# Fitting a minibinder to a clostridial helix-turn-helix protein

This site mixes oily and aromatic side chains with acids, bases and exposed loop backbone. A binder has to shield the nonpolar surface from water without leaving buried polar groups short of partners. The target is a helix-turn-helix domain protein from an unclassified Clostridium, possibly just one domain of it.

Target sequence: MHKLENVTTIGERIRFLRQVIHKVTQQELADATGISRGNLSNYEKDRFKPASDAILAIANYFNVSTDWLLTGKESLNSKTNIYNPHNNSMVLSNREIELINLFRKLKNDDKLKIEGMLELKLSEYDTLKK

The starting minibinder, with 74 residues and three helices: SDDSDSNDQRALFLIAFLQTAIEAIRSRRRGRNSDTRRLIERLRELRRFARATFPGRESRLFDELFEQVLRVLQ

Predicted structure:
């Protein structure tokens, strides 16, 4: 039995990357990775575990780490030296620093999308009620 | 870049979340409630996978973002 709240399977993660994040069909993924569509369907349904070369192909195509694809967790050995507690107490909270670092990784088109969402949030302030 | 492994999943989730949220807001403005409902379900699935992927402090960012999107959609 798997845990209900905090557990996903390899197959669920492959489907999530394909369908929810990247919005590609199984055939498009098959074409890009060299994995047959039938095998991808079986992986997504957890009928078979992908071999190591399939894991590498899928992880490379979606630009995710193989550790996350295999485990479903952000790696505990991943070094997050970006956070420096000595500096954030002066100007920005830890949460604000994290958001700025994520924003900096976005391409300009994606930054514009986030700015649009912020404009919509700010328009909410004029009504004062939700 | 070569050393982006440690934070790539966060950026991936955040970009997908915000893109889907913008689509939901636009769908609501056009009056298409069935499309808006479908996009909210996609946001809920993104939140589920974020909770499974990231430690509790980081997953709360996605919880807060989801709540803010729902407030905008009202």
């Amino acid at each position: 039995m798997h845990k209900l709240e905090n557990v996903t399977t390899i197959g669920e993660r492959i489907r999530f990357l394909r369908q929810v994040i990247h919005k590609v069909t199984q055939q498009e993924l098959a074409d890009a990775t060299g994995i047959s569509r039938g095998n991808l369907s079986n992986y997504e349904k957890d009928r078979f575990k992908p071999a190591s070369d399939a894991i590498l192909a899928i992880a490379n195509y979606f630009n995710v780490s193989t550790d996350w694809l295999l485990t479903g967790k952000e790696s505990l050995n991943s070094k997050t030296n970006i956070y420096n507690p000595h500096n954030n107490s002066m100007v920005l909270s830890n949460r604000e620093i994290e958001l700025i670092n994520l924003f900096r990784k976005l391409k300009n088109d994606d930054k514009l999308k986030i700015e649009g969402m912020l404009e919509l949030k700010l328009s909410e302030y004029d009504t004062l009620k939700k | 870049s070569d050393d982006s492994d440690s934070n790539d999943q966060r950026a991936l989730f955040l970009i997908a979340f915000l893109q889907t949220a913008i689509e939901a807001i636009r769908s609501r403005r056009r009056g298409r409630n069935s499309d808006t409902r479908r996009l909210i379900e996609r946001l809920r699935e993104l939140r589920r996978f974020a909770r499974a992927t990231f430690p509790g402090r980081e997953s709360r960012l996605f919880d807060e973002l989801f709540e803010q999107v729902l407030r905008v959609l009202q």

All structures here are predicted, and every effect on binding is computed from them rather than measured. Each candidate carries replacements in the binder and is compared with the parent sequence, the best design up to that point.

## 1. Positions 5, 42 and 53

Are aspartate 5 to asparagine, arginine 42 to phenylalanine and threonine 53 to histidine predicted to strengthen or weaken binding? Asp5 has no steady partner, Arg42 lies against target Val20, and Thr53 hydrogen-bonds to target Trp68 and the Glu74 backbone.

They are predicted to weaken it greatly, and no reliable pose emerges. Histidine may be too bulky for threonine's niche, though its effect is not isolated.

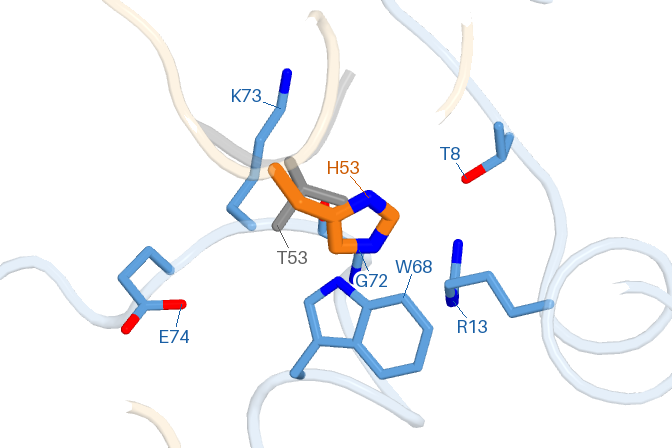
Threonine 53 to histidine, overlaid on the earlier pose, with the old side chain gray, the new one orange and target residues including Trp68 and Glu74 blue. Throughout, dashed lines are the polar contacts of just the one model drawn; only those that persist from model to model count as bonds in the text.

## 2. Positions 25, 45 and 46

Does a candidate with isoleucine 25 to glutamate, glutamate 45 to alanine and leucine 46 to alanine outperform the parent sequence? Ile25 touches target Leu120, Glu45 pairs with target Arg15, and Leu46 covers target Phe16 and Val20.

No, it is predicted to underperform badly and cannot be placed with confidence. Stripping both a salt bridge and nonpolar cover from helix 2 is a plausible cause.

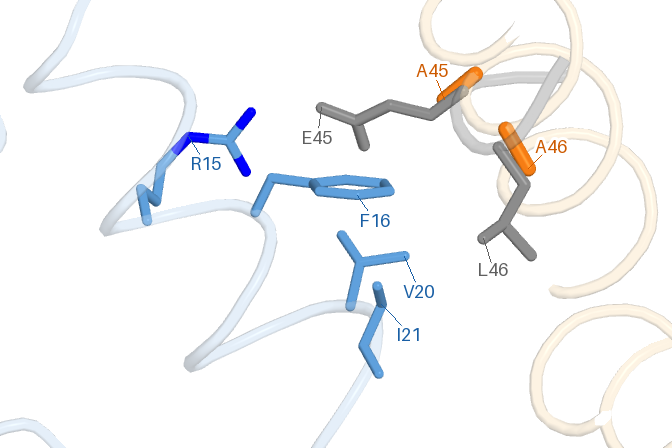
Leucine 46 and glutamate 45 to alanine, overlaid on the earlier pose near target Arg15, Phe16 and Val20.

## 3. Positions 9 and 57

Is predicted binding lower or higher after glutamine 9 to leucine and arginine 57 to proline? Gln9, in helix 1, rests on target Trp68 and hydrogen-bonds to target Glu74 and the Ser65 backbone. Arg57 has no steady contact.

Much higher, and both replacements are kept. Leu9 stays on Trp68, the pose shifts, and binder Arg51 gains a salt bridge to target Glu5. Leucine probably suits the aromatic surface, though proline in helix 3 may also contribute.

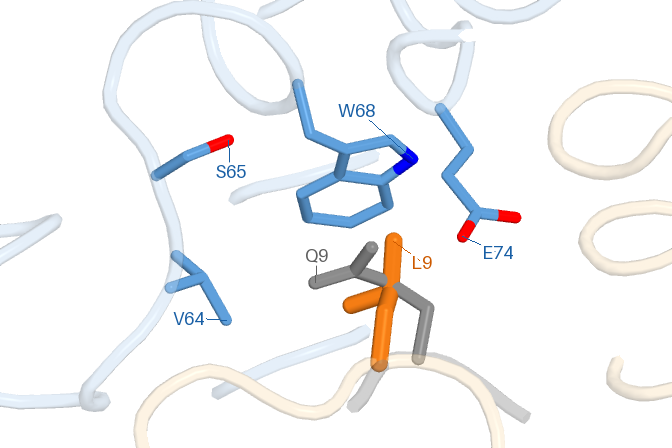
Glutamine 9 to leucine beside target Ser65, Trp68 and Glu74.

## 4. Positions 7, 18 and 70

If I introduce asparagine 7 to glutamate, leucine 18 to alanine and leucine 70 to arginine, does predicted binding go down? Asn7 grazes target Ser65, Leu18 meets target Ile114, and Leu70 has no steady partner.

Yes, it drops. In a shifted pose, Glu7 brushes target Lys79 and Asn81, while Ala18 and Arg70 hold nothing. Lost packing or a disturbed binder fold could be responsible.

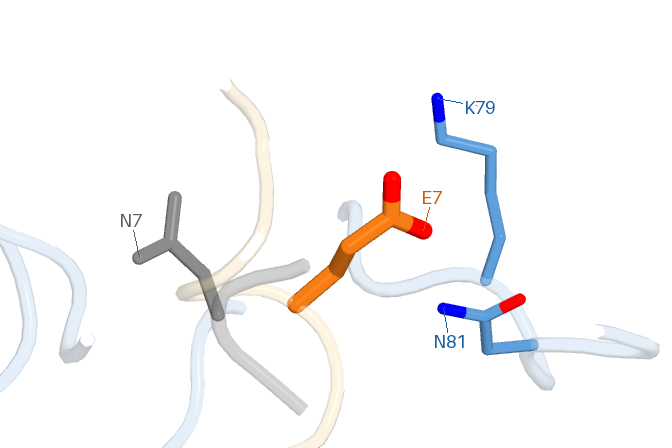
Asparagine 7 to glutamate near target Lys79 and Asn81, with the old binder overlaid on the new pose.

## 5. Positions 15 and 22

What is the likely effect of isoleucine 15 to threonine and isoleucine 22 to threonine? In helix 1, Ile15 touches target Leu106 and Asp110, and Ile22 touches target Met117.

No real change is predicted, so the parent sequence stays. Thr15 moves to target Leu102, and Thr22 to target Leu106 and Asp110, suggesting that this face can settle in several ways.

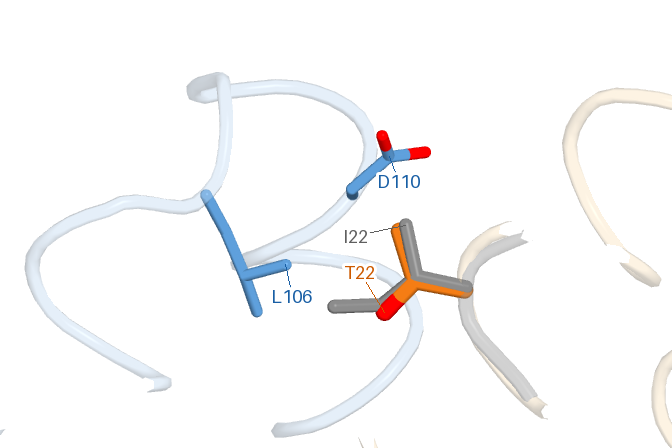
Isoleucine 22 to threonine near target Leu106 and Asp110, with the old binder overlaid on the new pose.

## 6. Positions 15, 42 and 52

Are isoleucine 15 to leucine, arginine 42 to asparagine and alanine 52 to leucine predicted to strengthen or weaken binding? Ile15 meets target Leu106 and Asp110, and Arg42 skims target Gln19. Ala52 sits against target Asn6, its backbone hydrogen-bonded to target Lys73.

They are predicted to weaken it. Leu15 keeps Asp110 and Asn42 meets target Val20. Leu52 touches target Asn6 and Val7 but loses the hydrogen bond, and binder Arg51 loses its salt bridge. Extra bulk may push helix 2 off these loops.

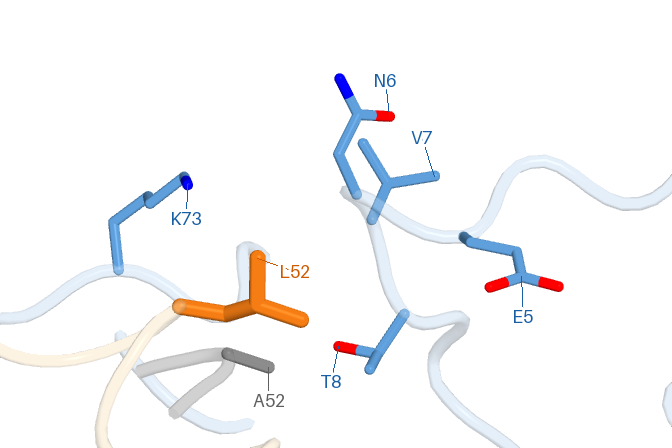
Alanine 52 to leucine among target Asn6, Val7 and Lys73.

## 7. Position 54

Does phenylalanine 54 to arginine outperform the parent sequence? Phe54, in the loop after helix 2, leans on target Glu74.

No, predicted binding is far worse, even though Arg54 keeps that contact and adds a salt bridge. An exposed ion pair may not repay the loss of a ring that possibly steadies the loop.

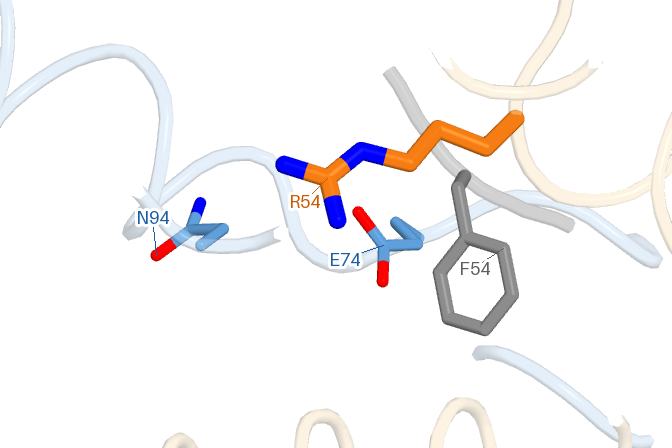
Phenylalanine 54 to arginine with target Glu74 and Asn94.

## 8. Positions 8 and 23

Is modelled binding lower or higher after aspartate 8 to glutamate and glutamate 23 to valine? Asp8 just reaches target Lys105, while Glu23 forms a salt bridge with target Lys23.

Far lower, with no dependable pose. The lost charge pair may matter, as may valine's weak preference for helices.

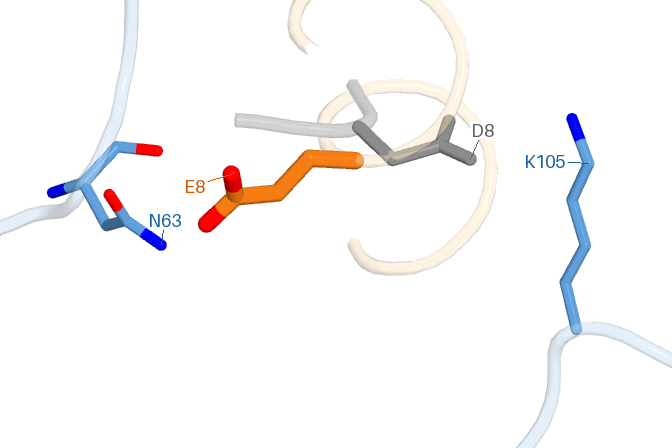
Aspartate 8 to glutamate, overlaid on the earlier pose near target Asn63 and Lys105.

## 9. Positions 22, 48 and 55

If I introduce isoleucine 22 to glutamate, arginine 48 to leucine and proline 55 to phenylalanine, does predicted binding go down? Ile22 touches target Met117, Arg48 bonds to target Glu12 and the Val7 backbone, and Pro55 grazes target Glu74.

Yes, it drops sharply, and the binder's placement becomes uncertain. Leucine cannot make arginine's polar bonds, which may explain part of the loss.

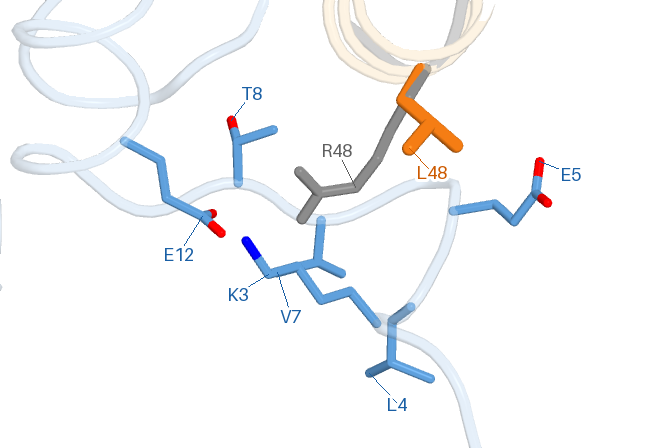
Arginine 48 to leucine, overlaid on the earlier pose near target Glu5, Val7 and Glu12.

## 10. Positions 14, 15 and 48

What is the likely effect of leucine 14 to lysine, isoleucine 15 to aspartate and arginine 48 to histidine? Leu14 covers target Leu102, Ile15 meets target Leu106 and Asp110, and Arg48 pairs with target Glu12.

A loss in binding is expected. Lys14 and His48 make only glancing contacts, and Asp15 has no steady one. Charging a nonpolar face and removing the salt bridge could both contribute.

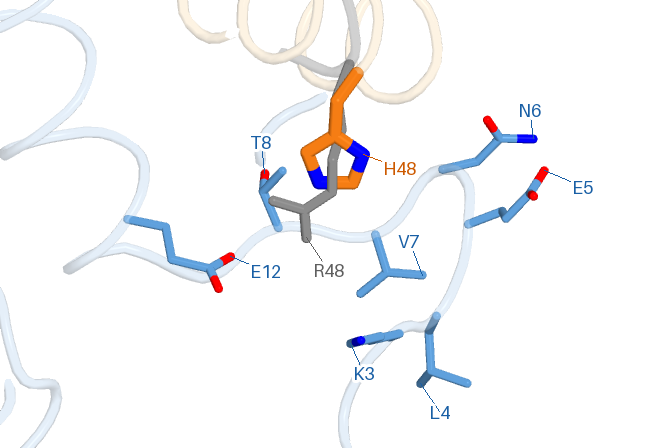
Arginine 48 to histidine near target Leu4, Val7, Thr8 and Glu12.

## 11. Position 46

Is leucine 46 to isoleucine predicted to strengthen or weaken binding? Leu46, in helix 2, rests on target Phe16 and Val20.

It is predicted to strengthen it, and Ile46 is carried forward. Its partners are unchanged, while in the shifted pose binder Arg48 loses a hydrogen bond and Arg51 a salt bridge. The contacts do not explain the gain, though isoleucine's branching may fit better.

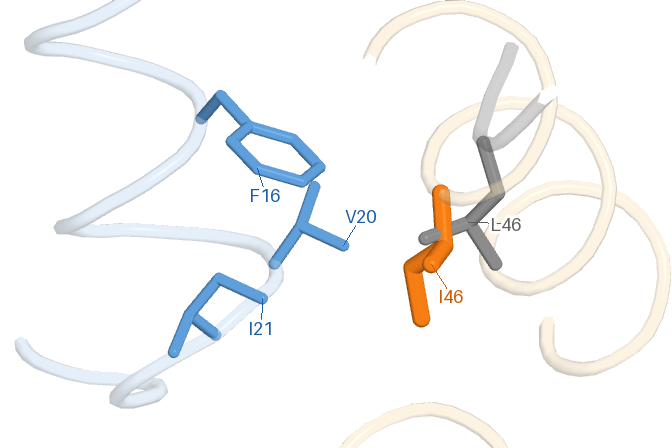
Leucine 46 to isoleucine beside target Phe16, Val20 and Ile21.

## 12. Positions 12, 20 and 22

Does a candidate with leucine 12 to glutamine, threonine 20 to asparagine and isoleucine 22 to threonine outperform the parent sequence? Leu12 touches target Ile21, Thr20 brushes target Lys23, and Ile22 now lacks a steady partner.

Yes, it is predicted to, and all three are kept. Gln12 hydrogen-bonds to target His22 and the backbone of Phe62 and Asn63, Asn20 to target Lys23, and Thr22 to target Glu115. Satisfying these polar groups probably helps, but no single replacement can take the credit.

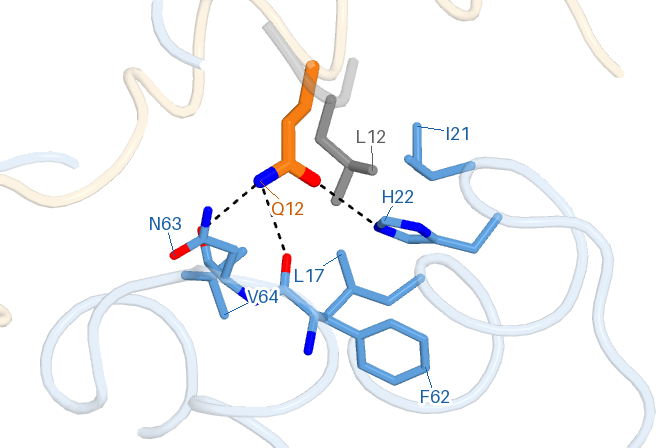
Leucine 12 to glutamine among target Ile21, His22, Phe62 and Asn63.

## 13. Position 18

Is computed binding lower or higher after leucine 18 to alanine alone? Leu18 now lies against target Phe103.

Neither, it is essentially the same, and the parent sequence stays. Ala18 makes no steady contact, so this packing seems dispensable. That hints that candidate 4 suffers from its other replacements, although its parent differs.

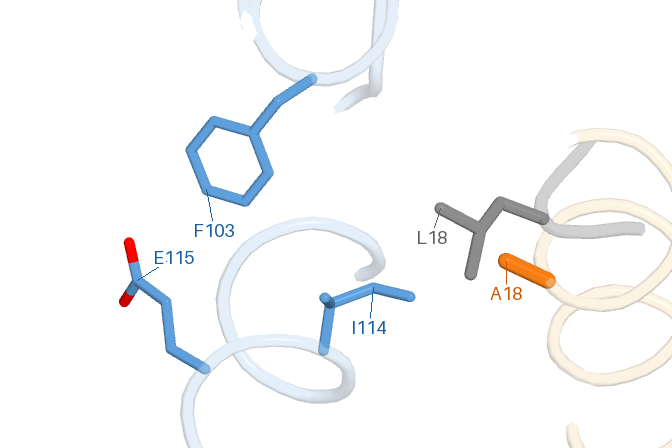
Leucine 18 to alanine near target Phe103, Ile114 and Glu115.

## 14. Positions 10, 23 and 49

If I introduce arginine 10 to tyrosine, glutamate 23 to aspartate and phenylalanine 49 to tryptophan, does predicted binding go down? Arg10 pairs with target Glu74, Glu23 skims target Lys23, and Phe49 nestles among target Thr8, Glu12, Arg13 and Phe16.

Yes, steeply. Trp49 and Asp23 keep the same neighbours, but Tyr10 loses Glu74. Binder Arg48 loses its salt bridge and Thr53 its hydrogen bond to target Trp68, perhaps because the larger ring displaces helix 2.

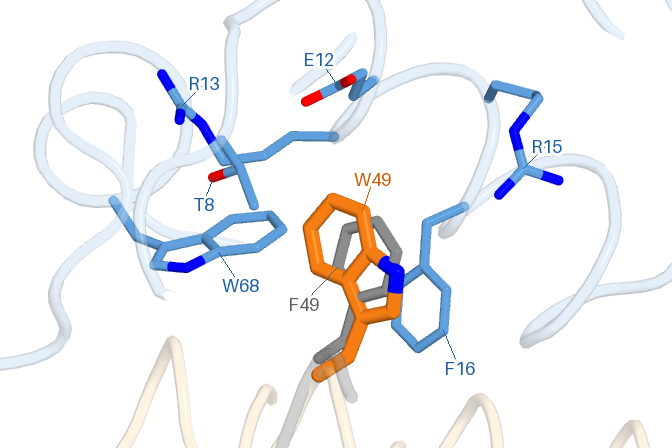
Phenylalanine 49 to tryptophan among target Thr8, Glu12, Arg13 and Phe16.

## 15. Positions 7, 48 and 49

What is the likely effect of asparagine 7 to leucine, arginine 48 to phenylalanine and phenylalanine 49 to tyrosine? Asn7 grazes target Asn63, Arg48 pairs with target Glu12, and Phe49 fills the adjacent pocket.

A loss in binding is predicted. Leu7 has no steady partner, Phe48 meets target Thr8, and Tyr49 adds a hydrogen bond to the Glu12 backbone. That bond may not offset the missing salt bridge.

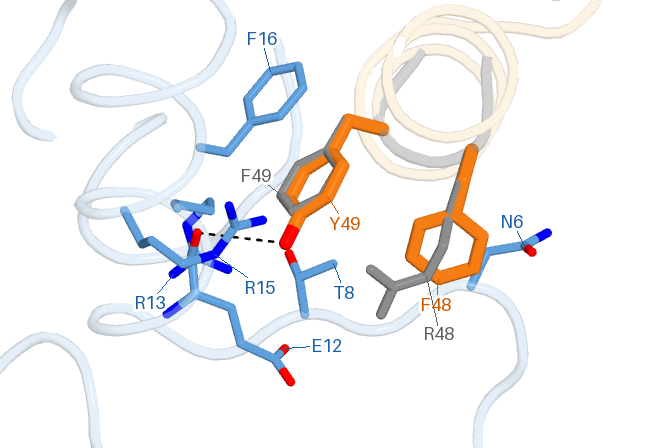
Phenylalanine 49 to tyrosine and arginine 48 to phenylalanine near target Thr8, Glu12 and Phe16, with the old binder overlaid on the new pose.

## 16. Positions 18 and 36

Are leucine 18 to alanine and threonine 36 to valine predicted to strengthen or weaken binding? Leu18 touches target Phe103, while Thr36, in helix 2, has no steady contact.

Neither, predicted binding stays about the same and the parent sequence is retained. Neither new residue engages the target, again suggesting that Leu18 adds little.

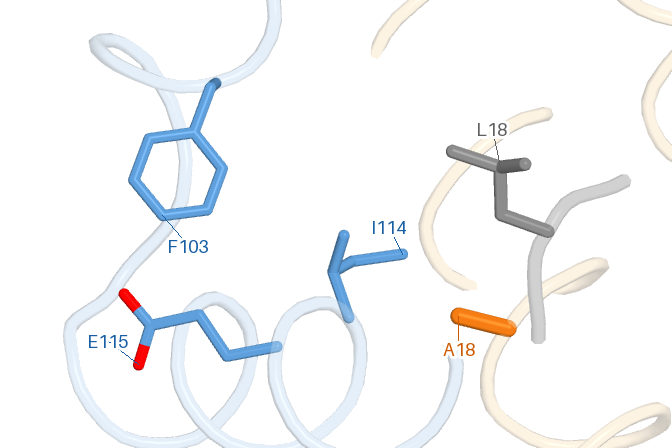
Leucine 18 to alanine with target Phe103, Ile114 and Glu115.

## 17. Positions 48, 49 and 72

Does a candidate with arginine 48 to isoleucine, phenylalanine 49 to glutamate and valine 72 to arginine outperform the parent sequence? Arg48 pairs with target Glu12, Phe49 occupies its pocket, and Val72 touches target Leu112.

No, it is predicted to underperform by a wide margin. Ile48 loses the salt bridge, although Arg72 gains one with target Glu115. Glu49 hydrogen-bonds to target Thr8, but burying its charge against target Phe16 and Trp68 is probably costly.

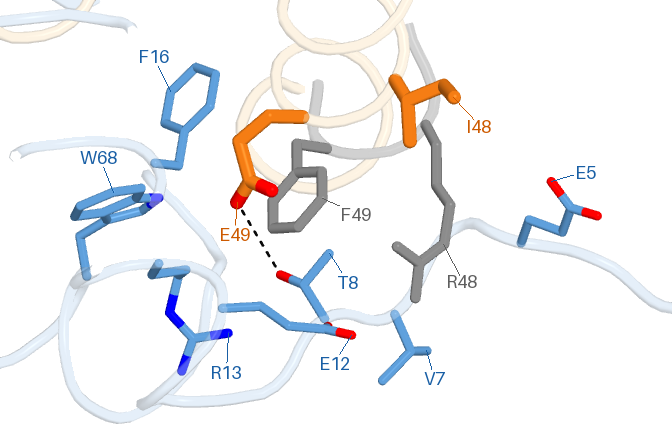
Phenylalanine 49 to glutamate and arginine 48 to isoleucine near target Thr8, Glu12, Phe16 and Trp68.

## 18. Position 5

Is predicted binding lower or higher after aspartate 5 to tyrosine? Asp5 sits in the binder's opening loop without a steady partner.

It is essentially unchanged, and the replacement is not kept. Tyr5 finds no lasting contact either, which probably explains the indifference.

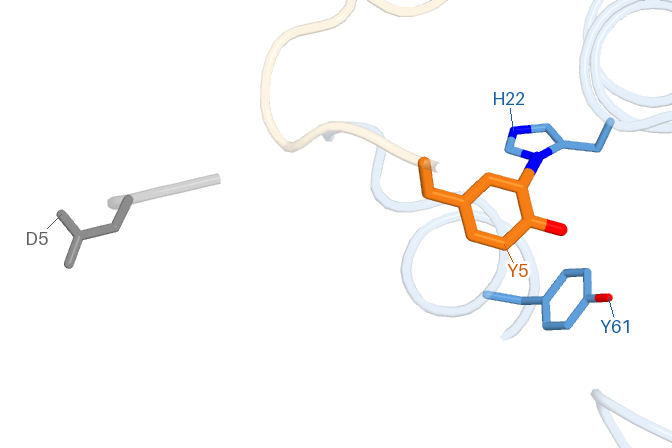
Aspartate 5 to tyrosine with target His22 and Tyr61, the old binder overlaid on the new pose.

## What does this target want from a binder?

The best design is candidate 12, predicted to bind far better than the start. It carries Leu9, Gln12, Asn20, Thr22, Ile46 and Pro57.

Its sequence: SDDSDSNDLRAQFLIAFLQNATEAIRSRRRGRNSDTRRLIERLREIRRFARATFPGPESRLFDELFEQVLRVLQ

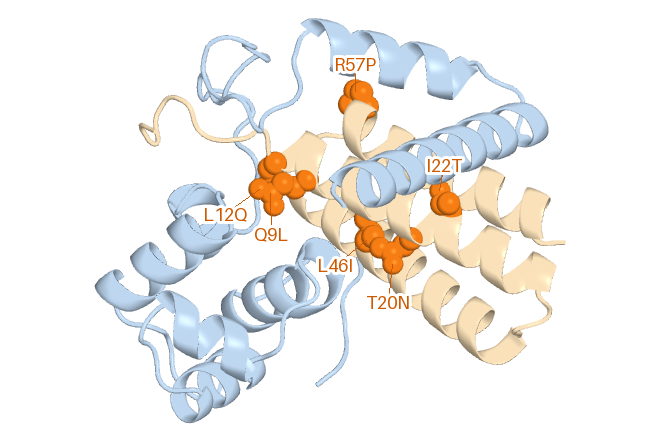
The whole final complex, with the target pale blue, the binder pale orange and side chains that differ from the start as orange spheres.

The predictions favor an interface built around binder helix 2. Isoleucine at 46 covers target Phe16 and Val20, and phenylalanine at 49 fills the neighbouring pocket. Glu45 and Arg48 flank them with charges complementary to target Arg15 and Glu12. Small Ala52 and Thr53 hydrogen-bond to the target's Lys73 and Glu74 loop, where phenylalanine at binder position 54 fares far better than arginine.

On helix 1, they favor leucine at 9 against target Trp68 and neutral hydrogen-bonding side chains at 12, 20 and 22, although these gains come from grouped replacements. Positions 5 and 18 tolerate the single replacements tried.

The predictions argue against arginine at 54 and, less certainly because other replacements accompany them, against bulk at 52 or 53, charge at 14 and 15, and giving up Arg48 or Phe49. A new salt bridge or hydrogen bond does not by itself ensure better predicted binding, so weigh it against the packing and bonds it displaces.